User: The target is Tubulin-specific chaperone A: MSDPRIRILKIKTGVVKRLAKEKVTYEKEAAQQRERIQKLKEQDKDGYDIKKQEEVLQESLMMVPDCQRRLAKAFEELKKILDTEQDLKEIEDYIEAEKILQEAEAQLPKEGEIMEMC

The starting design is a 71-residue minibinder: GPESPEALRARALRLARRAYEKAERRLRAGEDEPKMKAALARLKFLMRYLNEVDDVYELEGVIEEIEELAQ

The two are predicted to dock like this:
């Protein structure tokens, strides 16, 4: 790497991209598990089986706030880099980072949505 | 010299397995159960994710998170 700012930019962009994808995955898993539990309750299934599925749901629910917190931190770090390194703004990696920030913004916690699960 | 993607992935997987074993021990010892359970779940995800990543910069970002989880 000839310019260390470009290396850092690439790494931090990848972190934001990964955490946004990971958050969506946990949210989908929790929603699917919640529906599965509801169906088991409607069928009068064994309470032990339902309790096991509720434990799995709880694990997924715990992962979302943690991932969201990590995503928010990574988002702000990348945004600060872009605000500071504007002489790089025509470089492909900078443009990609802007795109990734725009896409990840929908995944950020909104006011009052931060959950403290741990 | 710079590590190849294959070498980074192998190192990341070794680090993830060690972090996972450490979190398991801490969980068994009764240390901060919610945090350790979250770390175990995240490390399992990262180990699967590592098998699909070829980009050096993404691999280095994953290593950073693994090292944080190991603390």
């Amino acid at each position: 790497m000839s310019d260390p700012r470009i290396r850092i930019l690439k790494i931090k962009t990848g972190v934001v991209k990964r955490l946004a994808k990971e958050k969506v995955t946990y949210e989908k898993e929790a929603a699917q598990q919640r529906e599965r539990i509801q169906k088991l309750k409607e069928q009068d299934k064994d309470g032990y089986d339902i309790k096991k599925q509720e434990e799995v749901l709880q694990e997924s629910l715990m992962m979302v706030p943690d991932c969201q917190r990590r995503l928010a931190k990574a988002f702000e770090e990348l945004k600060k880099i872009l605000d500071t390194e504007q002489d790089l703004k025509e470089i492909e990696d900078y443009i990609e980072a802007e795109k990734i920030l725009q896409e990840a913004e929908a995944q950020l916690p909104k006011e009052g949505e931060i959950m403290e699960m741990c | 010299g710079p590590e190849s993607p294959e070498a980074l992935r192998a190192r990341a997987l070794r680090l993830a397995r060690r972090a996972y074993e450490k979190a398991e021990r801490r969980l068994r010892a009764g240390e901060d159960e919610p945090k350790m359970k979250a770390a175990l779940a995240r490390l399992k995800f990262l180990m699967r994710y590592l098998n699909e990543v070829d980009d050096v910069y993404e691999l280095e970002g994953v290593i950073e998170e693994i090292e944080e989880l190991a603390q």

How does it sit on the target?

Model: All structures and effects here are computed predictions, with no laboratory measurement behind them. The binder lays helices 2 and 3 against a helical face of the target. From helix 2, Ala41 and Arg42 rest on target Met63, Phe45 on target Glu22, and Tyr49 on target Arg18. Arg42 also forms a salt bridge with Glu22, while lying near the like charges of target Arg18 and Arg70. From helix 3, Tyr57 covers target Arg7, Lys10 and Ile11, Val62 meets target Arg18, and several glutamates pair with basic target residues.

User: What does the replacement Asp55Ser do?

Model: It is predicted to be beneficial, and the result becomes the baseline, the best design so far, on which the next step is built. Position 55 lies in a binder loop, where neither aspartate nor serine keeps any contact with the target. A negative charge is removed, but the contacts do not explain the gain.

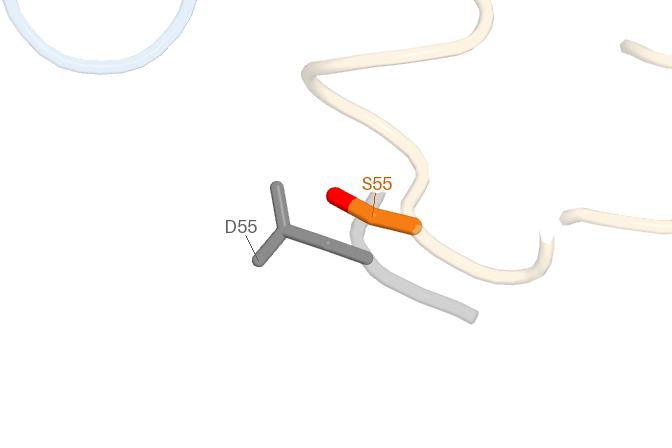
Asp55Ser, with the old side chain gray and the new one orange; target residues, blue in close-ups, are too distant to be drawn here. Each close-up shows one of several predicted models, with close polar atoms joined by dashes; the text goes by what most predictions agree on, which may be fewer bonds.

User: What about Ala38Lys together with Glu60Ile?

Model: The pair is predicted to be beneficial, and both join the baseline. On binder helix 2, Ala38 only grazes target Met63, whereas the long lysine chain lies against both Met62 and Met63. On helix 3, Ile60 gives up the glutamate's salt bridge to target Arg7 but keeps contact with target Ile11. Binder Glu68 also loses a bridge to target Lys73. Better nonpolar packing may outweigh the lost charge pairs, though neither replacement can be credited alone.

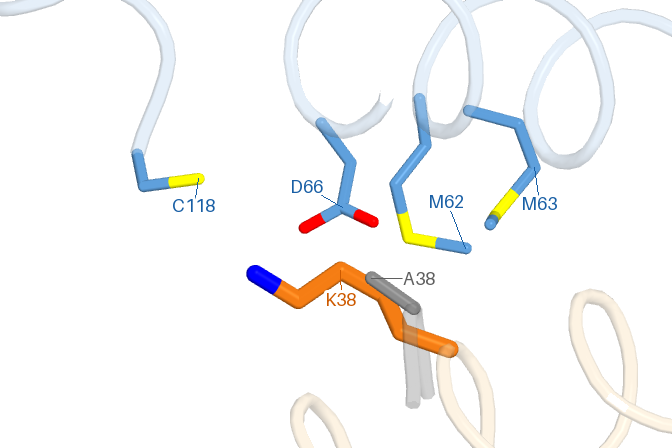
Ala38Lys, with target Met62, Met63 and Asp66.

User: And Ala41Phe with Gly61Trp?

Model: This step is predicted to be deleterious, so the baseline stands. Phe41 on helix 2 extends alanine's contact with target Met63 to Tyr26, Glu59 and Ser60. Trp61 on helix 3 presses against target Val15, Arg18 and Leu19, where glycine made only faint contacts. The binder shifts, gaining a salt bridge from its Glu52 to target Lys21 but losing Arg42's hydrogen bond to target Tyr26 and Ile60's contact with target Ile11. The added bulk may not fit the earlier pose.

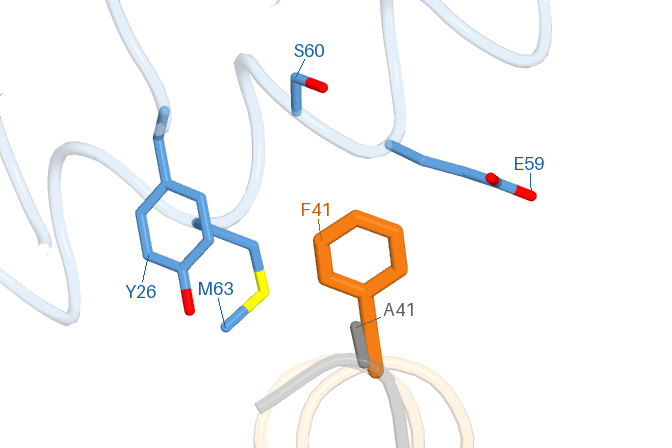
Ala41Phe, with target Tyr26, Glu59, Ser60 and Met63.

User: How does Lys38Arg fare?

Model: It is predicted to be neutral, and lysine stays. Arginine keeps the contact with target Met62 and trades Met63 for Asp66. Both side chains are long and positive, which probably lets either serve beside this patch of methionines and an acid.

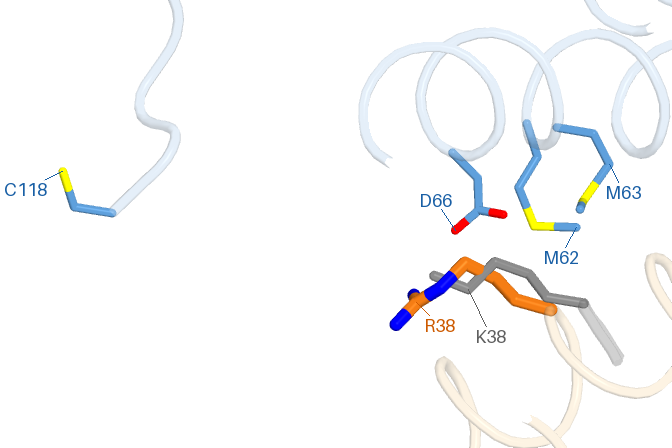
Lys38Arg, with target Met62, Met63 and Asp66.

User: What happens with Pro34Ile?

Model: This replacement is predicted to be strongly beneficial and enters the baseline. Pro34, early in helix 2, has no lasting target contact, and isoleucine only brushes target Met62. More changes elsewhere: binder Lys38 gains a salt bridge to target Asp66, Arg42 settles against target Arg70, and Phase45 reaches target Arg18. Arg42 also leaves the like charge of Arg18, giving up its bonds to target Glu22 and Tyr26. Proline constrains the backbone, so removing it may let the helix seat differently.

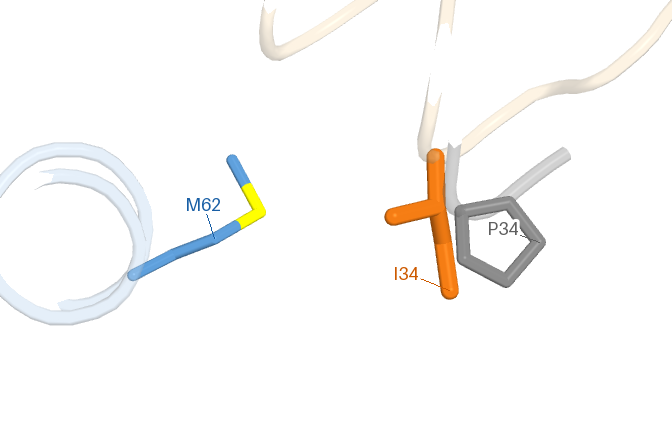
Pro34Ile, with target Met62.

User: What does Glu58Arg do?

Model: It is predicted to be strongly deleterious and is dropped. Glu58 on helix 3 lies over target Gly14 and forms a salt bridge with target Lys17. Arginine instead puts a positive charge beside that lysine, probably turning attraction into repulsion. The contacts just gained by binder Lys38, Arg42 and Phase45 also disappear.

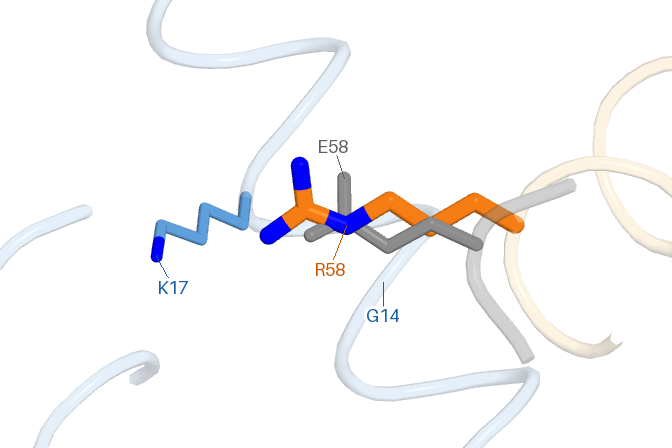
Glu58Arg, with target Gly14 and Lys17.

User: And Gly61Trp on its own?

Model: Alone it is predicted to be deleterious, so glycine remains. Tryptophan turns light contacts with target Ile11, Val15 and Arg18 into close ones. However, binder Tyr57 and Ile60 both lose target Ile11, and Glu58 loses its bridge to target Lys17. Both steps containing Trp61 suggest that glycine lets helix 3 lie close enough for its neighbours to engage.

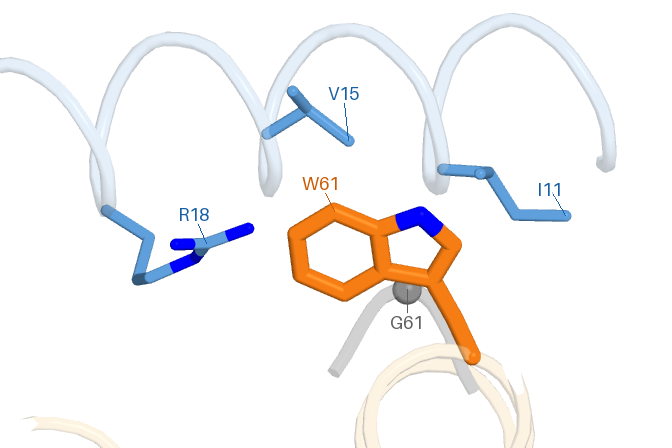
Gly61Trp, with target Ile11, Val15 and Arg18.

User: What about Lys37Arg?

Model: Although it conserves charge, it is predicted to be strongly deleterious and is not kept. Either side chain at this helix 2 position merely skims target Met62, so local contacts do not explain the result. Elsewhere, binder Ala41 and Lys44 gain polar contacts, but Lys38 loses its bridge to target Asp66, Arg42 leaves target Met63, and Tyr57 leaves target Ile11. The cost may come from that wider rearrangement.

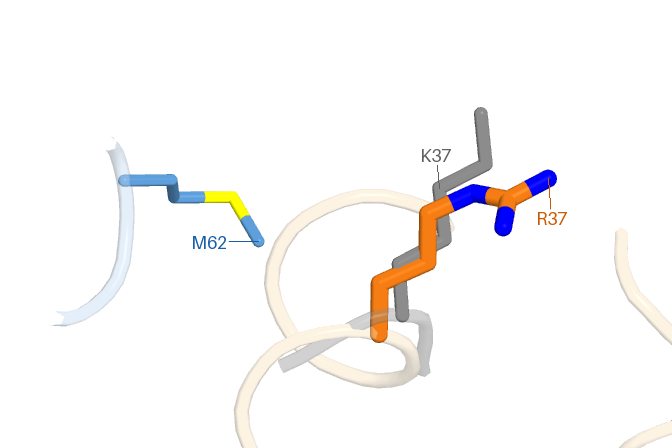
Lys37Arg, with target Met62.

User: How does Phe45Ala turn out?

Model: It is predicted to be deleterious, and the baseline keeps phenylalanine. From helix 2, the ring spans target Arg18, Lys21, Glu22 and Thr25, while alanine hardly reaches target Glu22 and Tyr26. Binder Lys38 also loses its salt bridge. Charged side chains have nonpolar stems, and a broad ring seems well suited to covering them.

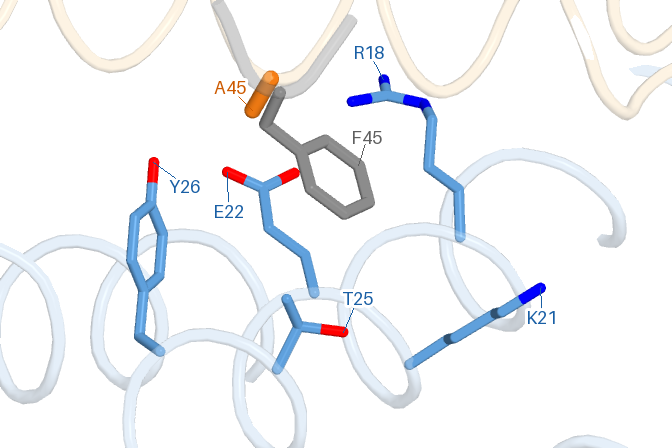
Phe45Ala, with target Arg18, Lys21, Glu22, Thr25 and Tyr26.

User: What about Lys37Ile with Leu46Asn?

Model: Together they are predicted to be neutral, and neither is carried forward. Both sit on helix 2. Ile37 makes fuller contact with target Met62 than lysine does, and Asn46 swaps leucine's packing against target Arg18 for a hydrogen bond. The backbone of binder Ala41 also gains a hydrogen bond to target Tyr26. The two effects could each be small, or could cancel.

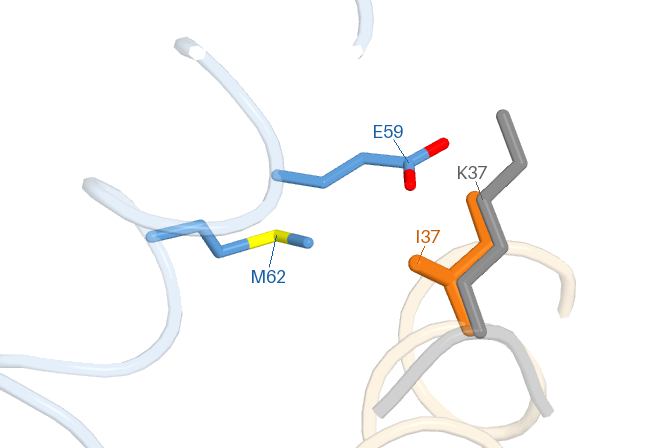
Lys37Ile, with target Glu59 and Met62.

User: And Lys38Tyr with Glu65Lys?

Model: That combination is predicted to be deleterious, leaving the baseline unchanged. Tyr38 lies against target Met62, Met63 and Asp66 but cannot form lysine's salt bridge. On helix 3, Glu65 bridges target Arg18 and Arg70 despite the nearby target Glu22, whereas Lys65 scarcely meets Arg18. Binder Phe45 and Ile60 lose some packing too. The missing charge pairs are a likely cause, though the replacements cannot be judged separately.

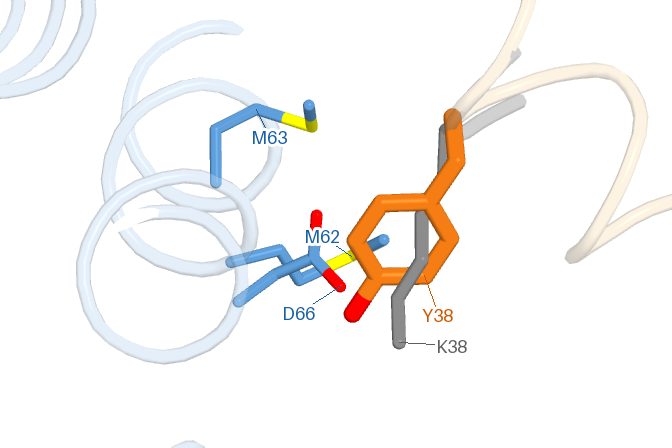
Lys38Tyr, with target Met62, Met63 and Asp66.

User: What does Val62Gln do?

Model: It is predicted to be neutral, so valine stays. Glutamine at this helix 3 position preserves the packing against target Arg18 and adds a hydrogen bond to it. That bond may only repay the cost of taking a polar group out of water.

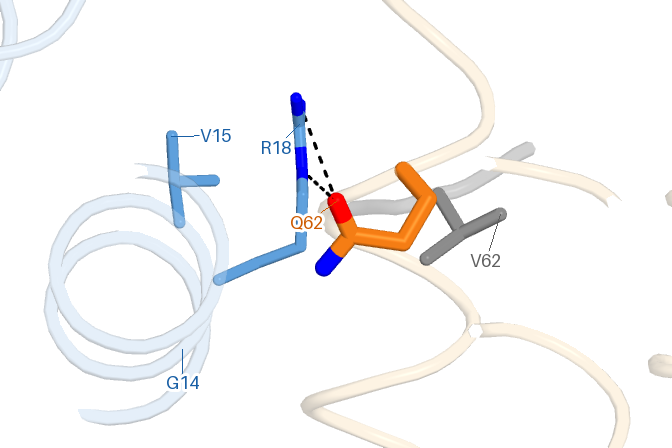
Val62Gln, with target Gly14, Val15 and Arg18.

User: How about Glu24Gln?

Model: This step is predicted to be neutral and is not adopted. Position 24 is on binder helix 1, and neither residue engages the target, which fits the lack of effect.

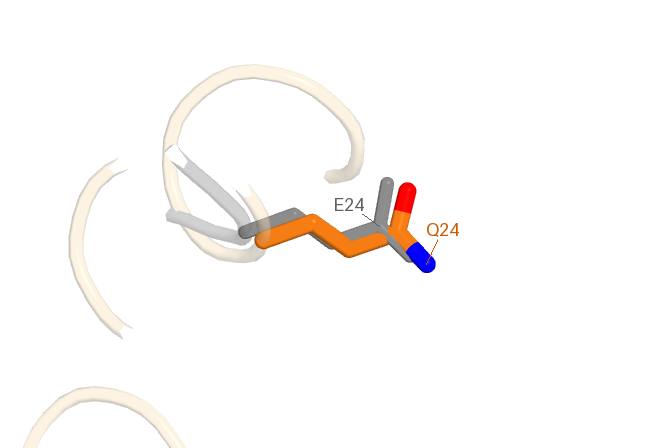
Glu24Gln, with no target residue near enough to be drawn.

User: What happens with Val62Trp?

Model: It is predicted to be strongly deleterious, and valine again remains. Tryptophan contacts target Arg18, as valine does, but binder Lys38 loses its bridge to target Asp66, Arg42 its packing with target Arg70, and Phe45 its contact with Arg18. A new bridge from binder Glu3 to target Arg7 does not compensate. Since glutamine is tolerated here, size is the likely problem.

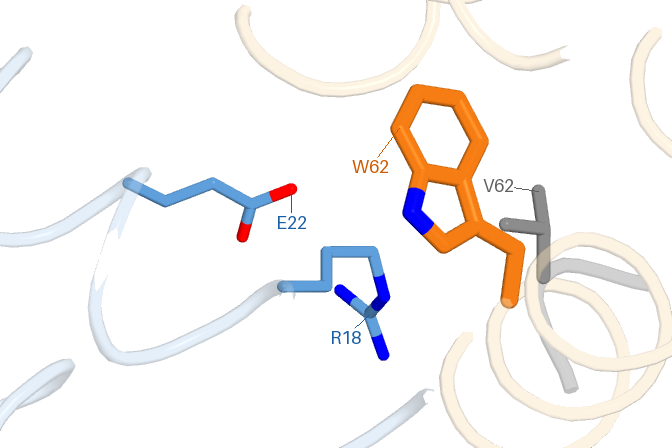
Val62Trp, with target Arg18 and Glu22.

User: And Met47Arg?

Model: The replacement is predicted to be neutral, and the baseline keeps methionine. Although position 47 is on helix 2, neither side chain holds a contact with the target, so the new charge apparently finds no partner there.

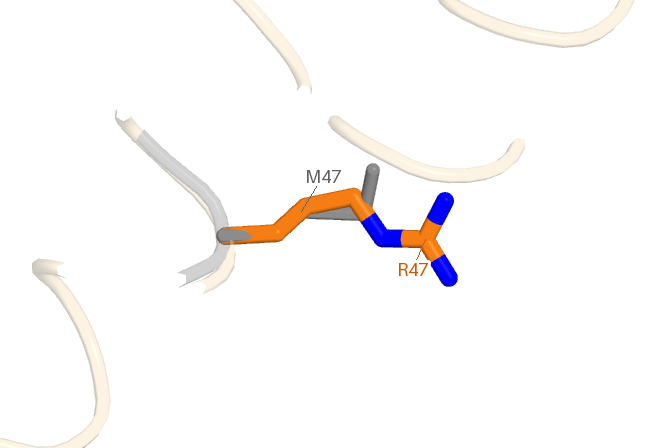
Met47Arg, with no target residue within drawing range.

User: What does Tyr49Trp do?

Model: It is predicted to be strongly deleterious and is set aside. Tyr49 on helix 2 rests against target Arg18 and Lys21, and tryptophan adds target Glu22. Yet binder Lys38, Arg42 and Phe45 lose the same contacts as with Val62Trp, and Arg42 again nears the like charge of Arg18. A larger ring beside that target arginine may unsettle the surrounding fit.

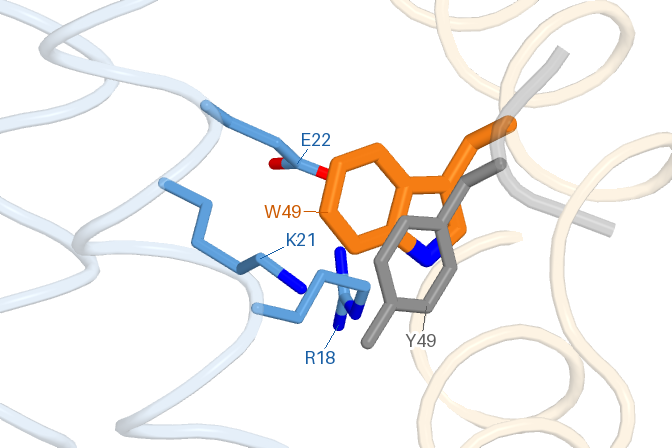
Tyr49Trp, with target Arg18, Lys21 and Glu22.

User: Which design is best overall?

Model: The baseline carrying Pro34Ile, Ala38Lys, Asp55Ser and Glu60Ile. It is predicted to be far better than the start, with a confidently modelled interface.

Its sequence is: GPESPEALRARALRLARRAYEKAERRLRAGEDEIKMKKALARLKFLMRYLNEVDSVYELIGVIEEIEELAQ

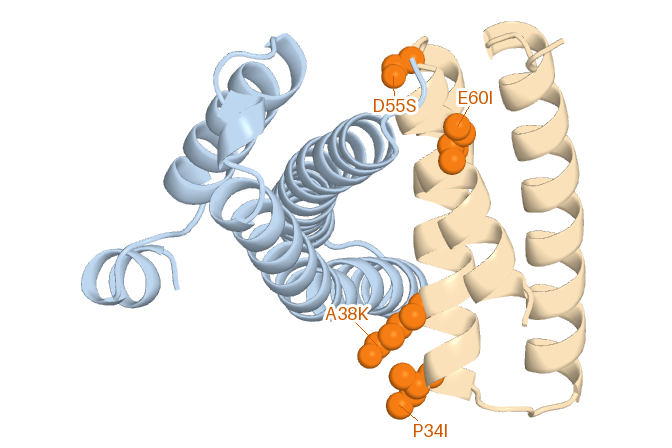
The final complex, with the target pale blue, the binder pale orange and the side chains that differ from the start as orange spheres.

User: What does this target want from a binder?

Model: The predictions favor two helices that surround target Arg18, using binder Phe45, Leu46, Tyr49 and Val62. Position 45 prefers its ring to alanine, 49 prefers tyrosine to tryptophan, and 62 suits a modest side chain, polar or not.

Around that centre they favor matched charges: acids at binder 58 and 65 facing target Lys17, Arg18 and Arg70, and a long positive side chain at 38 reaching across the target methionines toward Asp66. Binder Arg48 also pairs with target Glu29. Nonpolar contacts flank the centre, with binder Ala41 and Arg42 on target Met63, and Tyr57 and Ile60 on target Ile11. Isoleucine at binder 34 and serine at 55 are favored despite little or no direct contact.

The predictions disfavor tryptophan at binder 49, 61 or 62, reversing the charge at 58, and arginine at 37. Every strongly deleterious step loses the bridge from binder Lys38 to target Asp66, which suggests that preserving the overall fit matters more than adding contacts at a single position.